The target is a transposase IS200-like domain-containing protein from Prolixibacteraceae.

Target sequence: MQEIEPLTYGRYYHIYSHGVGNRDLFRETDNYDYFLDLYDKHISPIAETYAWVLMKNHFHLLVRIRNVDECLNLTGFENLSGLKPLHQHFSNLFNAYTKAFNKYYETRGSLFERPFKRKRIHHKAYFKSIVLYIHNNPVHPVK

Starting minibinder: MIELRYKNKDDGNDFRLGYRPKDEDAPDEPEEFEDKEEFKKALKKFIKKMKKEFGEEFKEVVKEFVEIFKEVLKSV

The two are predicted to dock like this:
């Protein structure tokens, strides 16, 4: 049985997925740019992205899920009850991209394999060091 | 943002990859490559630079992703 790693505030993850049946996620140069625009809209408010790879049929992301206070500040909600579950932000990105992709290419069906993969990255002294560094460097890597 | 783009008609590859630089004066424009050997050379420099910028404080965090970049290198 395959267990799904939960997304948790303040943690680091390798996030990855591929197209259903290895179909291409990106057919043209503009597809990559559009995906990255949607990524910034959906993901940047809840995560900092440190590194990324987009390939025709799969992607890899190195992210830190922001702390609760960061998320509330960037989304404008006053408390946690107004935030969607963290995984839903990624699902919304995938759904938005899939809808546009299917409309443009006159195709149908799911584009991204589900569930998307997440592997937590662990480090014992990590929390103290990363909190100081991240709060001083709010730059979004995708932009 | 430090970004590389590789598109080669002969092998059919089309990649986008990047990382967040430690400081904010990184170039805004991606480096684009159509030539396999030029891309491989650039990707090696890219990996080395990323390791320097993150390695002291974030070595464990970036370690796995460096392996992904190395797999990209093998695929070219």
């Amino acid at each position: 049985m395959q267990e799904i790693e939960p997304l948790t505030y303040g943690r680091y993850y390798h996030i990855y997925s591929h197209g259903v049946g290895n179909r291409d996620l990106f057919r043209e140069t503009d597809n990559y740019d559009y995906f990255l625009d949607l990524y910034d809209k959906h993901i940047s408010p809840i995560a900092e992205t440190y590194a990324w790879v987009l390939m025709k049929n799969h992607f890899h992301l190195l992210v830190r899920i922001r702390n609760v206070d960061e998320c509330l500040n960037l989304t404008g909600f006053e408390n946690l009850s107004g935030l969607k579950p963290l995984h839903q932000h990624f699902s919304n990105l995938f759904n938005a991209y899939t809808k546009a992709f299917n409309k443009y290419y006159e195709t149908r069906g799911s584009l991204f394999e589900r569930p998307f993969k997440r592997k937590r990255i662990h480090h014992k002294a990590y929390f103290k060091s990363i909190v100081l560094y991240i709060h001083n460097n709010p730059v979004h890597p995708v932009k | 943002m430090i970004e590389l783009r590789y598109k080669n008609k002969d092998d059919g590859n089309d990649f986008r990859l990047g990382y967040r630089p430690k400081d904010e004066d990184a170039p805004d424009e991606p480096e684009e490559f159509e030539d396999k050997e030029e891309f491989k050379k650039a990707l090696k420099k890219f990996i080395k630079k990323m390791k320097k910028e993150f390695g002291e404080e974030f070595k464990e965090v970036v370690k796995e992703f460096v392996e992904i970049f190395k797999e990209v290198l093998k695929s070219v």

Every structure and outcome here reflects how a prediction model saw the interface, and none was measured in a laboratory.

The first round tried Y19W, which left predicted binding about the same. Tyr19, on the binder's second strand, lay against target Ala51, and tryptophan did likewise, so the larger ring seemed to offer nothing extra. Binder Val61 lost touch with target Tyr12 at no evident cost. The starting design remained the template.

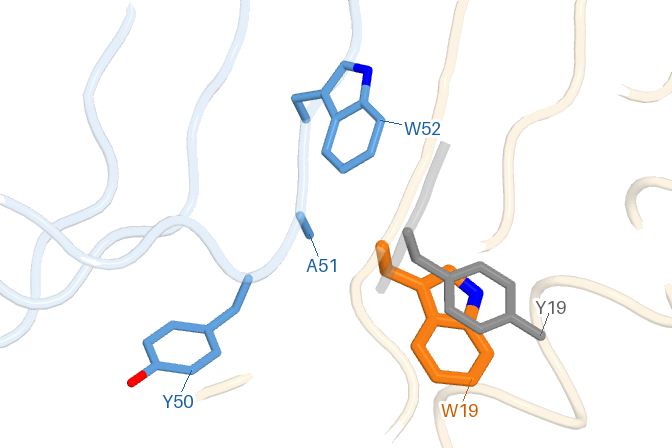
Y19W beside target Tyr50, Ala51 and Trp52, with the old side chain in gray, the new one in orange and target residues in blue. These views use one predicted model apiece and draw its polar contacts as dashes; some don't hold up in repeat predictions, and the text doesn't count them.

R20G was predicted to weaken binding. In the loop after that strand, Arg20 had formed a salt bridge with target Glu48 and leaned on target Tyr50. Glycine kept only the main-chain hydrogen bond to Tyr50, and binder Met1 and Arg5 also lost their contacts. A missing side chain and a more flexible backbone may together have loosened this end of the interface.

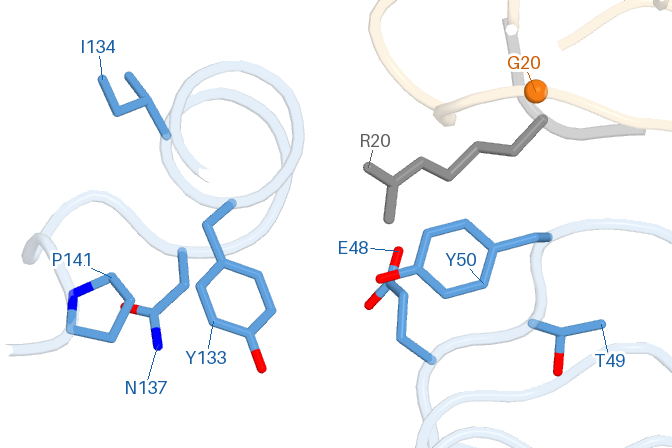
R20G with nearby target residues, including Glu48, Thr49 and Tyr50.

With R16P/V72I, predicted binding was also weaker. Arg16, on the second strand, had rested on target Tyr32 and Trp52. Proline kept Tyr32 and a backbone hydrogen bond to target Leu54, but lost Trp52, and the binder shifted. On the second helix, Ile72 met target Met55 just as valine had. Proline fits poorly in most strands and was the likelier cause, though the two mutations were not separated.

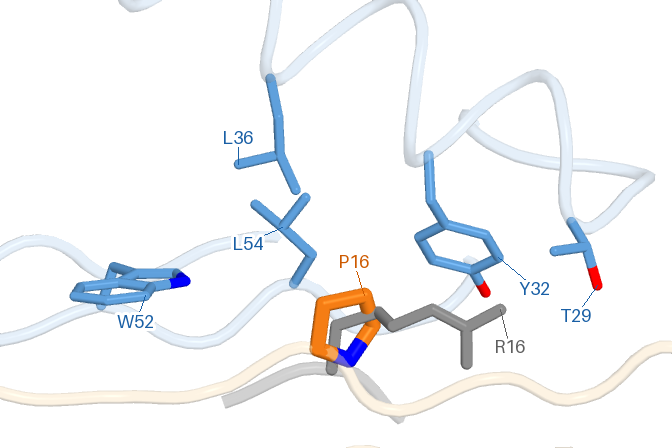
R16P among target Thr29, Tyr32, Leu36, Trp52 and Leu54.

The L17F/F65Y variant was predicted to bind far more weakly, and the model could not place it reliably. Leu17 had reached from the second strand to target Val53. Phe65, on the second helix, had been set among target His14, Ala51, Trp52, Val53, His60, Leu61 and Leu62. A hydroxyl could be costly in so enclosed a site, and a ring at 17 could have crowded the same region.

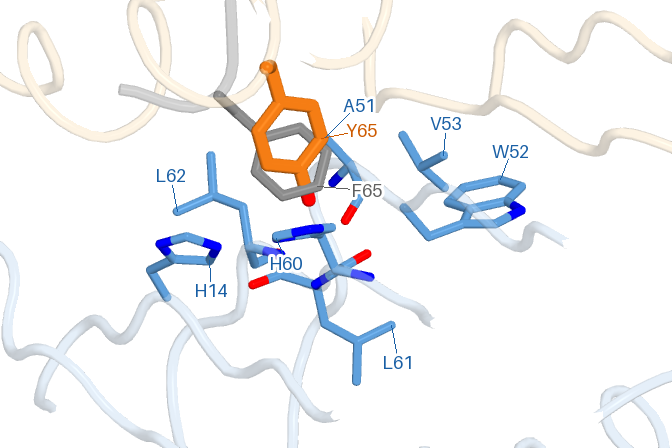
F65Y with target His14, Ala51, Trp52, Val53, His60, Leu61 and Leu62.

G18V on its own was predicted to weaken binding greatly. Gly18 had hydrogen-bonded to the backbone of target Trp52, helping pair the binder's second strand with a target strand. With valine, no dependable complex emerged. Valine normally suits strands, so the trouble was probably a lack of room for its side chain.

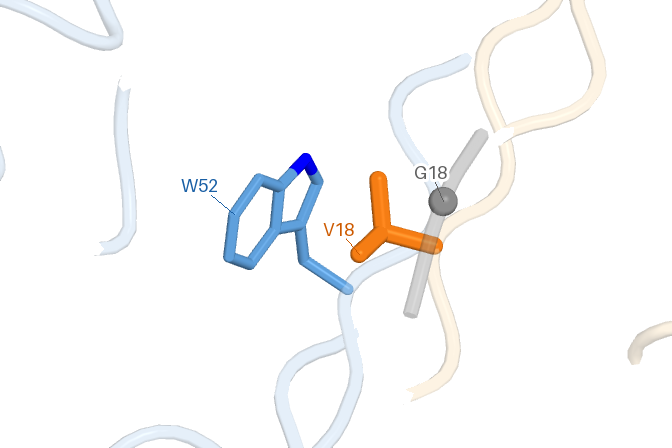
G18V next to target Trp52.

Predicted binding was much weaker for I68G too. Ile68 had extended from the second helix onto target His14 and His60, whereas the glycine variant had no well-defined position on the target. Glycine removes that packing and tends to destabilize helices, and both effects may have mattered.

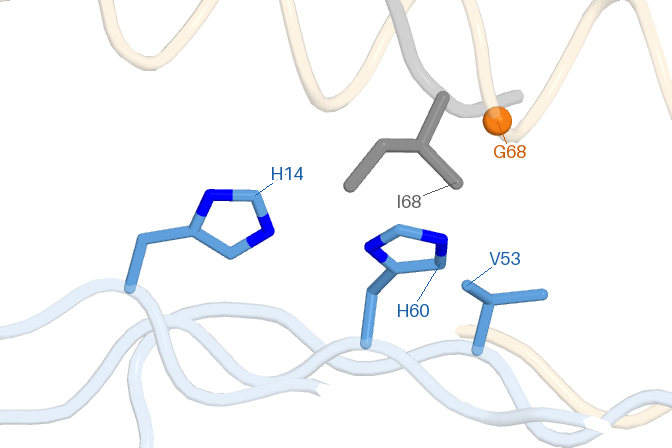
I68G with target His14, Val53 and His60.

The next round, F15W, gave weaker predicted binding. Either ring lay on target Met55 from the second strand, but the surroundings changed. Binder Asp14 lost target Lys56 and binder Phe65 lost target His14, while new contacts appeared, including one from binder Gly12 to Lys56. The bulkier indole may have nudged the binder into a less comfortable fit.

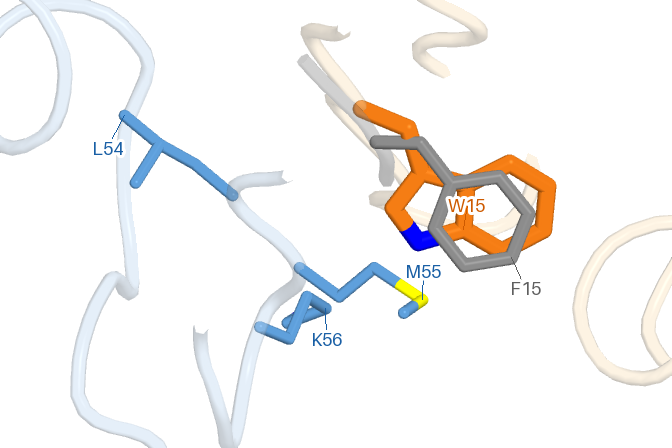
F15W near target Leu54, Met55 and Lys56.

E60D/V72F was predicted to bind more weakly. Both positions lay on the second helix, where Glu60 had touched target His123 and Val72 had touched target Met55. Neither replacement held a consistent contact. Phenylalanine may have been too large for the spot beside Met55, but this round could not apportion the loss.

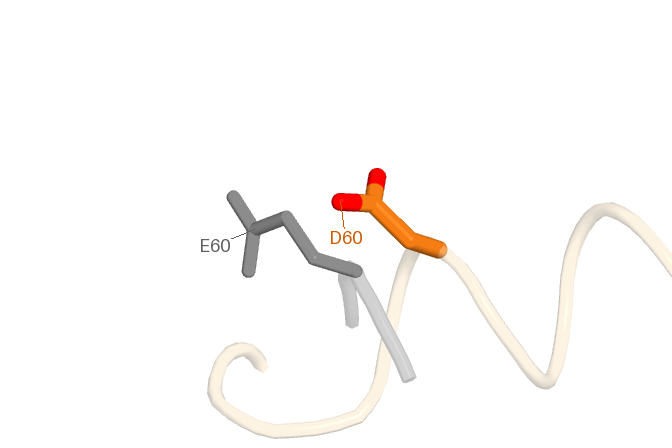
E60D, with the old binder laid onto the new pose and no target residue close enough to draw.

R16E/F65M brought a steep fall in predicted binding and left the binder's placement uncertain. Glutamate put a negative charge where Arg16 had lain on target Tyr32 and Trp52, not far from target Asp33. Methionine replaced the flat, well-surrounded ring of Phe65 with a flexible chain. Charge repulsion or poorer filling could each explain the result.

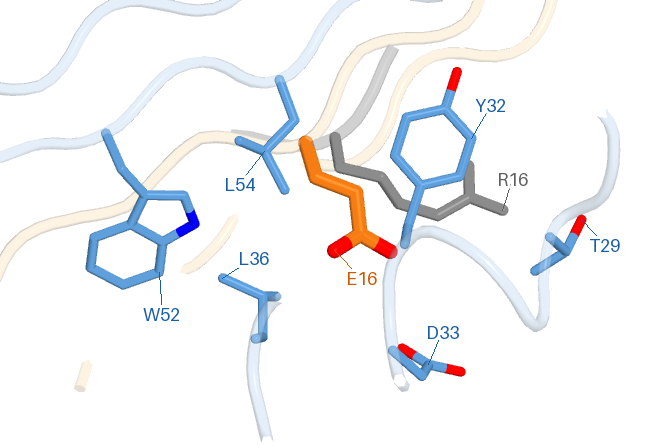
R16E with surrounding target residues, including Tyr32, Asp33 and Trp52.

D14W was predicted to weaken binding. Asp14, on the second strand, had contacted target Tyr32 and Lys56. Tryptophan kept both the packing and the backbone hydrogen bond with Tyr32, and reached target Glu28 and Thr29, but gave up Lys56. The salt bridge from binder Arg5 to target Asp33 also disappeared. Covering more of this polar patch apparently did not repay those losses.

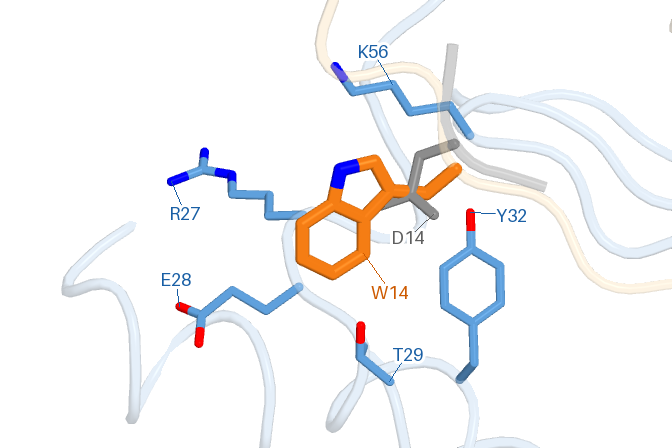
D14W among target Arg27, Glu28, Thr29, Tyr32 and Lys56.

E60D/I68V was predicted to bind more tightly and became the template. Asp60 only grazed target Ile121, His122 and Lys124, where glutamate had rested on His123. Val68 kept target His60 and traded His14 for Val53. Unlike glycine, valine preserved a branched hydrophobic group here, and its smaller size may have let the helix settle better. Neither mutation was tried alone, although the return of E60D suggested that V72F had been the liability in the earlier pair.

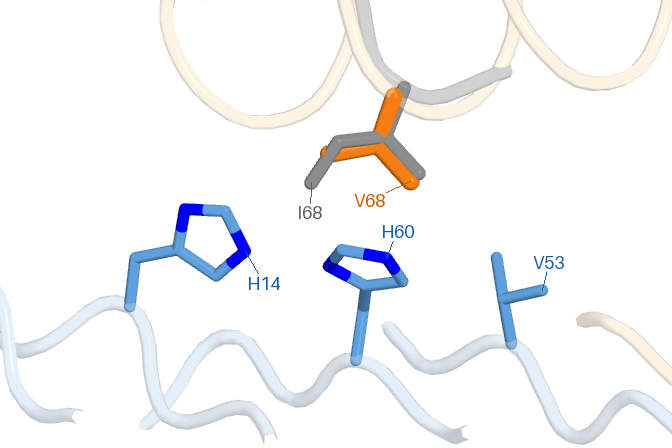
I68V with target His14, Val53 and His60.

When G18V was repeated on this template, predicted binding was again far weaker. The backbone bond from Gly18 to target Trp52 had still been present, and valine once more left the model unable to settle on a complex. The changes on the helix had evidently made no room along the strand.

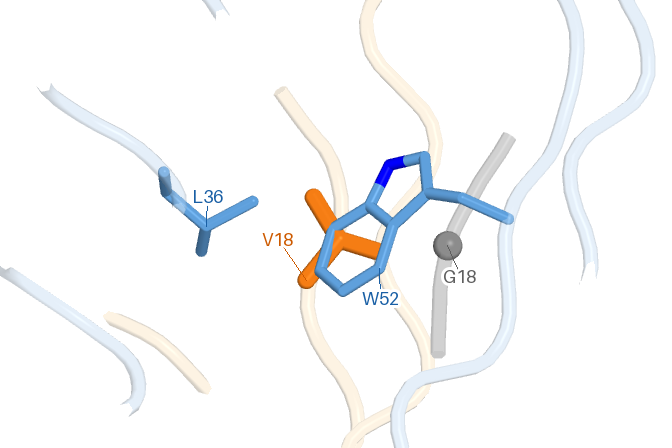
G18V near target Leu36 and Trp52, with the variant laid onto the earlier design's pose.

M50K was predicted to weaken binding severely, with no credible docking. Met50, on the first helix, had only brushed target Ala51 and Leu62, so lost contacts hardly explained the size of the effect. More likely, lysine brought a charge into a nonpolar space where the binder's core met the target.

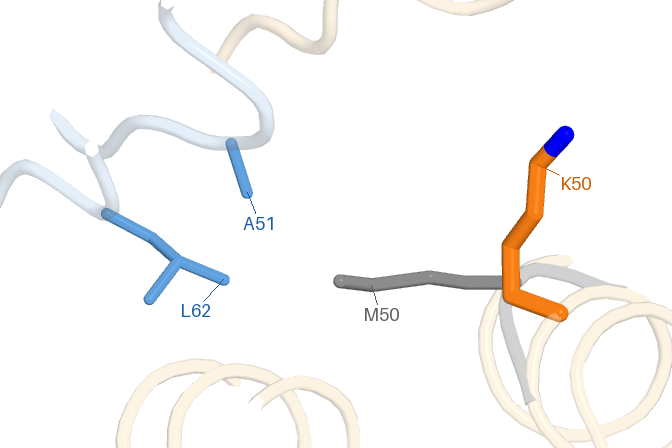
M50K beside target Ala51 and Leu62, with the variant laid onto the earlier design's pose.

The D14I/R16E variant was predicted to bind much more weakly and could not be positioned with confidence. In this template, Arg16 had added a salt bridge to target Asp33 and a hydrogen bond to the backbone of target Thr29. Glutamate would be expected to repel Asp33, while isoleucine removed the acidic group of Asp14 from beside target Lys56. Both variants carrying R16E had now fared very poorly, though each included another mutation.

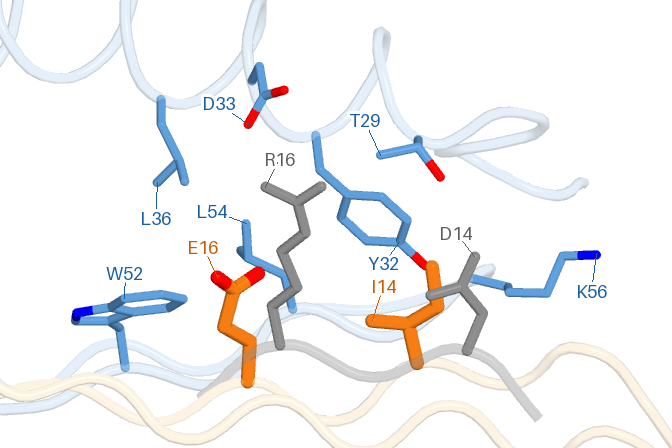
R16E and D14I near target Thr29, Tyr32, Asp33, Trp52 and Lys56, with the variant laid onto the earlier design's pose.

K49E made no appreciable difference to predicted binding and was not carried forward. Neither lysine nor glutamate at this position on the first helix engaged the target, and the only gain was a contact between binder Val72 and target Val53. A charge reversal seemed harmless away from the interface, in contrast to the charge introduced next door at 50.

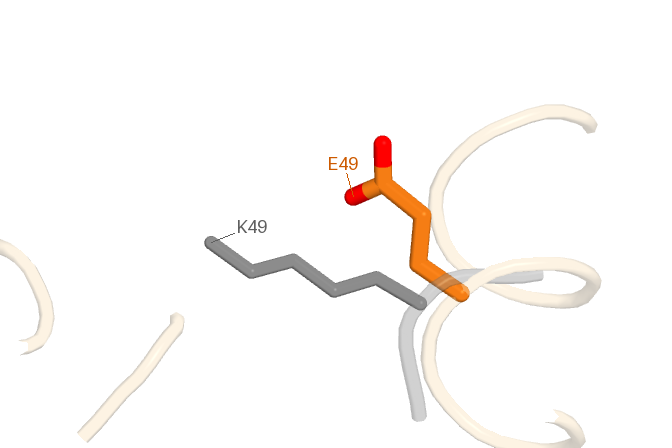
K49E, with no target residue close enough to draw.

For G18Q, predicted binding was far weaker, and the strand pairing of Gly18 with target Trp52 gave way to an uncertain arrangement. Glutamine is polar and flexible, yet it did no better than valine. That supported the inference that this position had little space for a side chain of any kind.

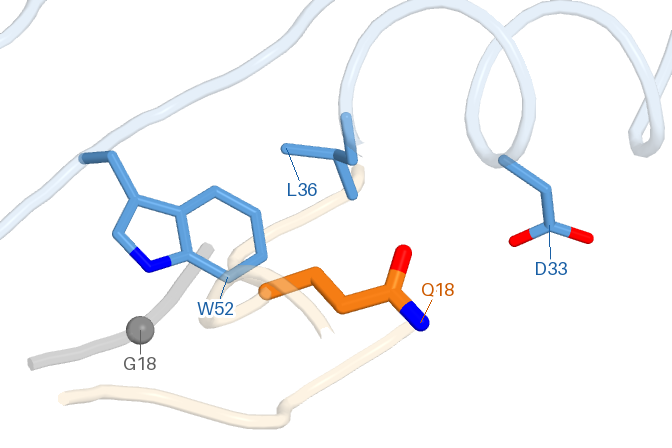
G18Q near target Asp33, Leu36 and Trp52, with the variant laid onto the earlier design's pose.

L17A/E57K was predicted to weaken binding sharply. Ala17 still reached target Val53, though with much less hydrophobic bulk than leucine. In the loop between the helices, Glu57 had skimmed target His123, whereas lysine found no lasting partner. Binder Val61 lost target Tyr12 and His123, and binder Asp14 lost target Lys56. A cavity at 17, or repulsion between Lys57 and target Lys124 and Lys128, might have been responsible.

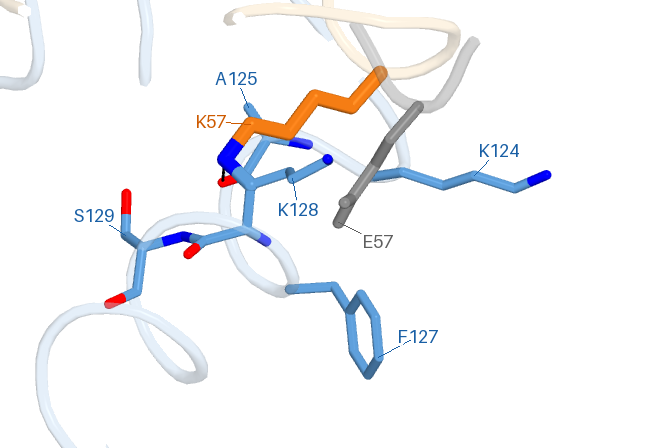
E57K near target Lys124, Ala125, Phe127, Lys128 and Ser129, with the old binder laid onto the new pose.

Predicted binding was weaker with R5K. From the first strand, Arg5 had formed a salt bridge with target Asp33, while lysine held no stable contact. The charge was the same, which suggested that the longer reach and multiple hydrogen-bond donors of arginine were what counted.

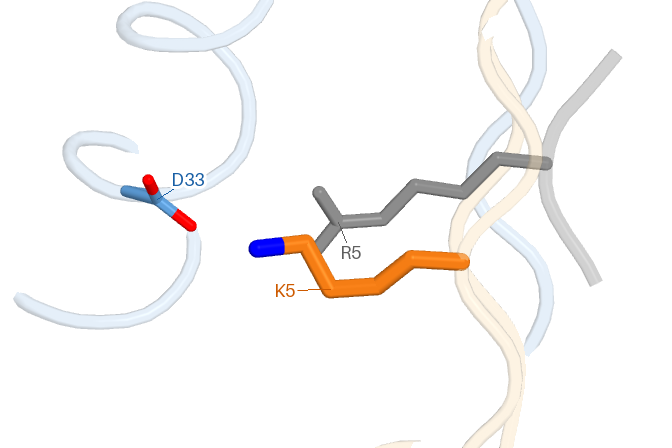
R5K with target Asp33.

M1P was predicted to strengthen binding and was adopted. Proline at the binder's N-terminus lay on target Trp52, as methionine had, and binder Arg16 lost its own contact with that ring. The contacts did not explain the gain. Proline often stacks well on tryptophan, however, and its rigidity may have steadied the chain end.

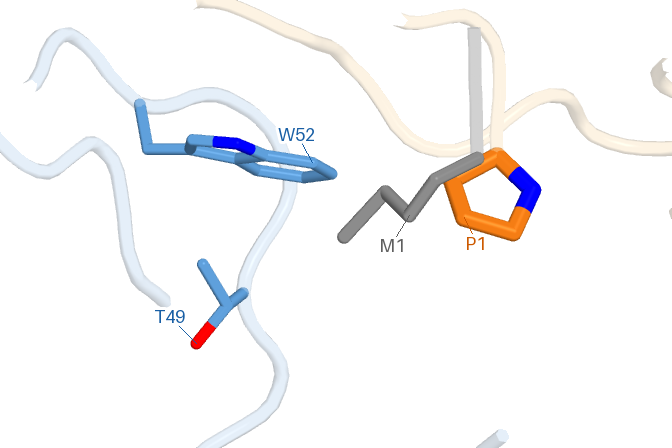
M1P beside target Thr49 and Trp52.

The best design overall was therefore M1P/E60D/I68V, predicted to bind far more tightly than the starting minibinder and modelled with a confident interface.

Final sequence: PIELRYKNKDDGNDFRLGYRPKDEDAPDEPEEFEDKEEFKKALKKFIKKMKKEFGEEFKDVVKEFVEVFKEVLKSV

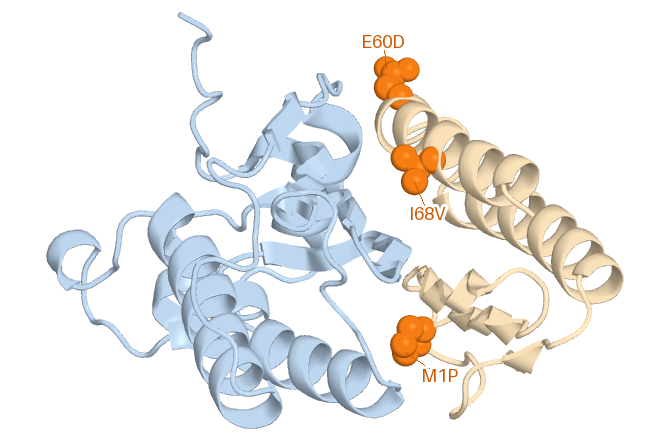
The whole final complex, with the target in pale blue, the binder in pale orange and the side chains that differ from the start as orange spheres.

The predictions favored a binder that paired its backbone with target Tyr50, Trp52 and Leu54 through positions 20, 18 and 16, with glycine at 18. Beside that strand they favored snug nonpolar packing, centered on binder Phe65 in the pocket around target His14, Val53, His60 and Leu62. Leu17, Met50, Val61, Val68 and Phe69 of the binder supported this region, while its Phe15 and Val72 covered target Met55 and its Pro1 sat on target Trp52.

Around the edge, the favored binder had arginines at 5 and 16 near target Thr29 and Asp33, Asp14 beside target Lys56, and Glu64 paired with target His14 and Lys119. Arginine also outperformed glycine at 20, although its salt bridge was absent from the final model. Positions 19 and 49 tolerated the changes tried. The predictions argued against side chains at 18, lysine at 5 or 50, glycine at 68 and tryptophan at 14 or 15. Less certainly, since these came only in pairs, they disfavored glutamate or proline at 16, lysine at 57, a ring at 72, and replacing Leu17 or Phe65.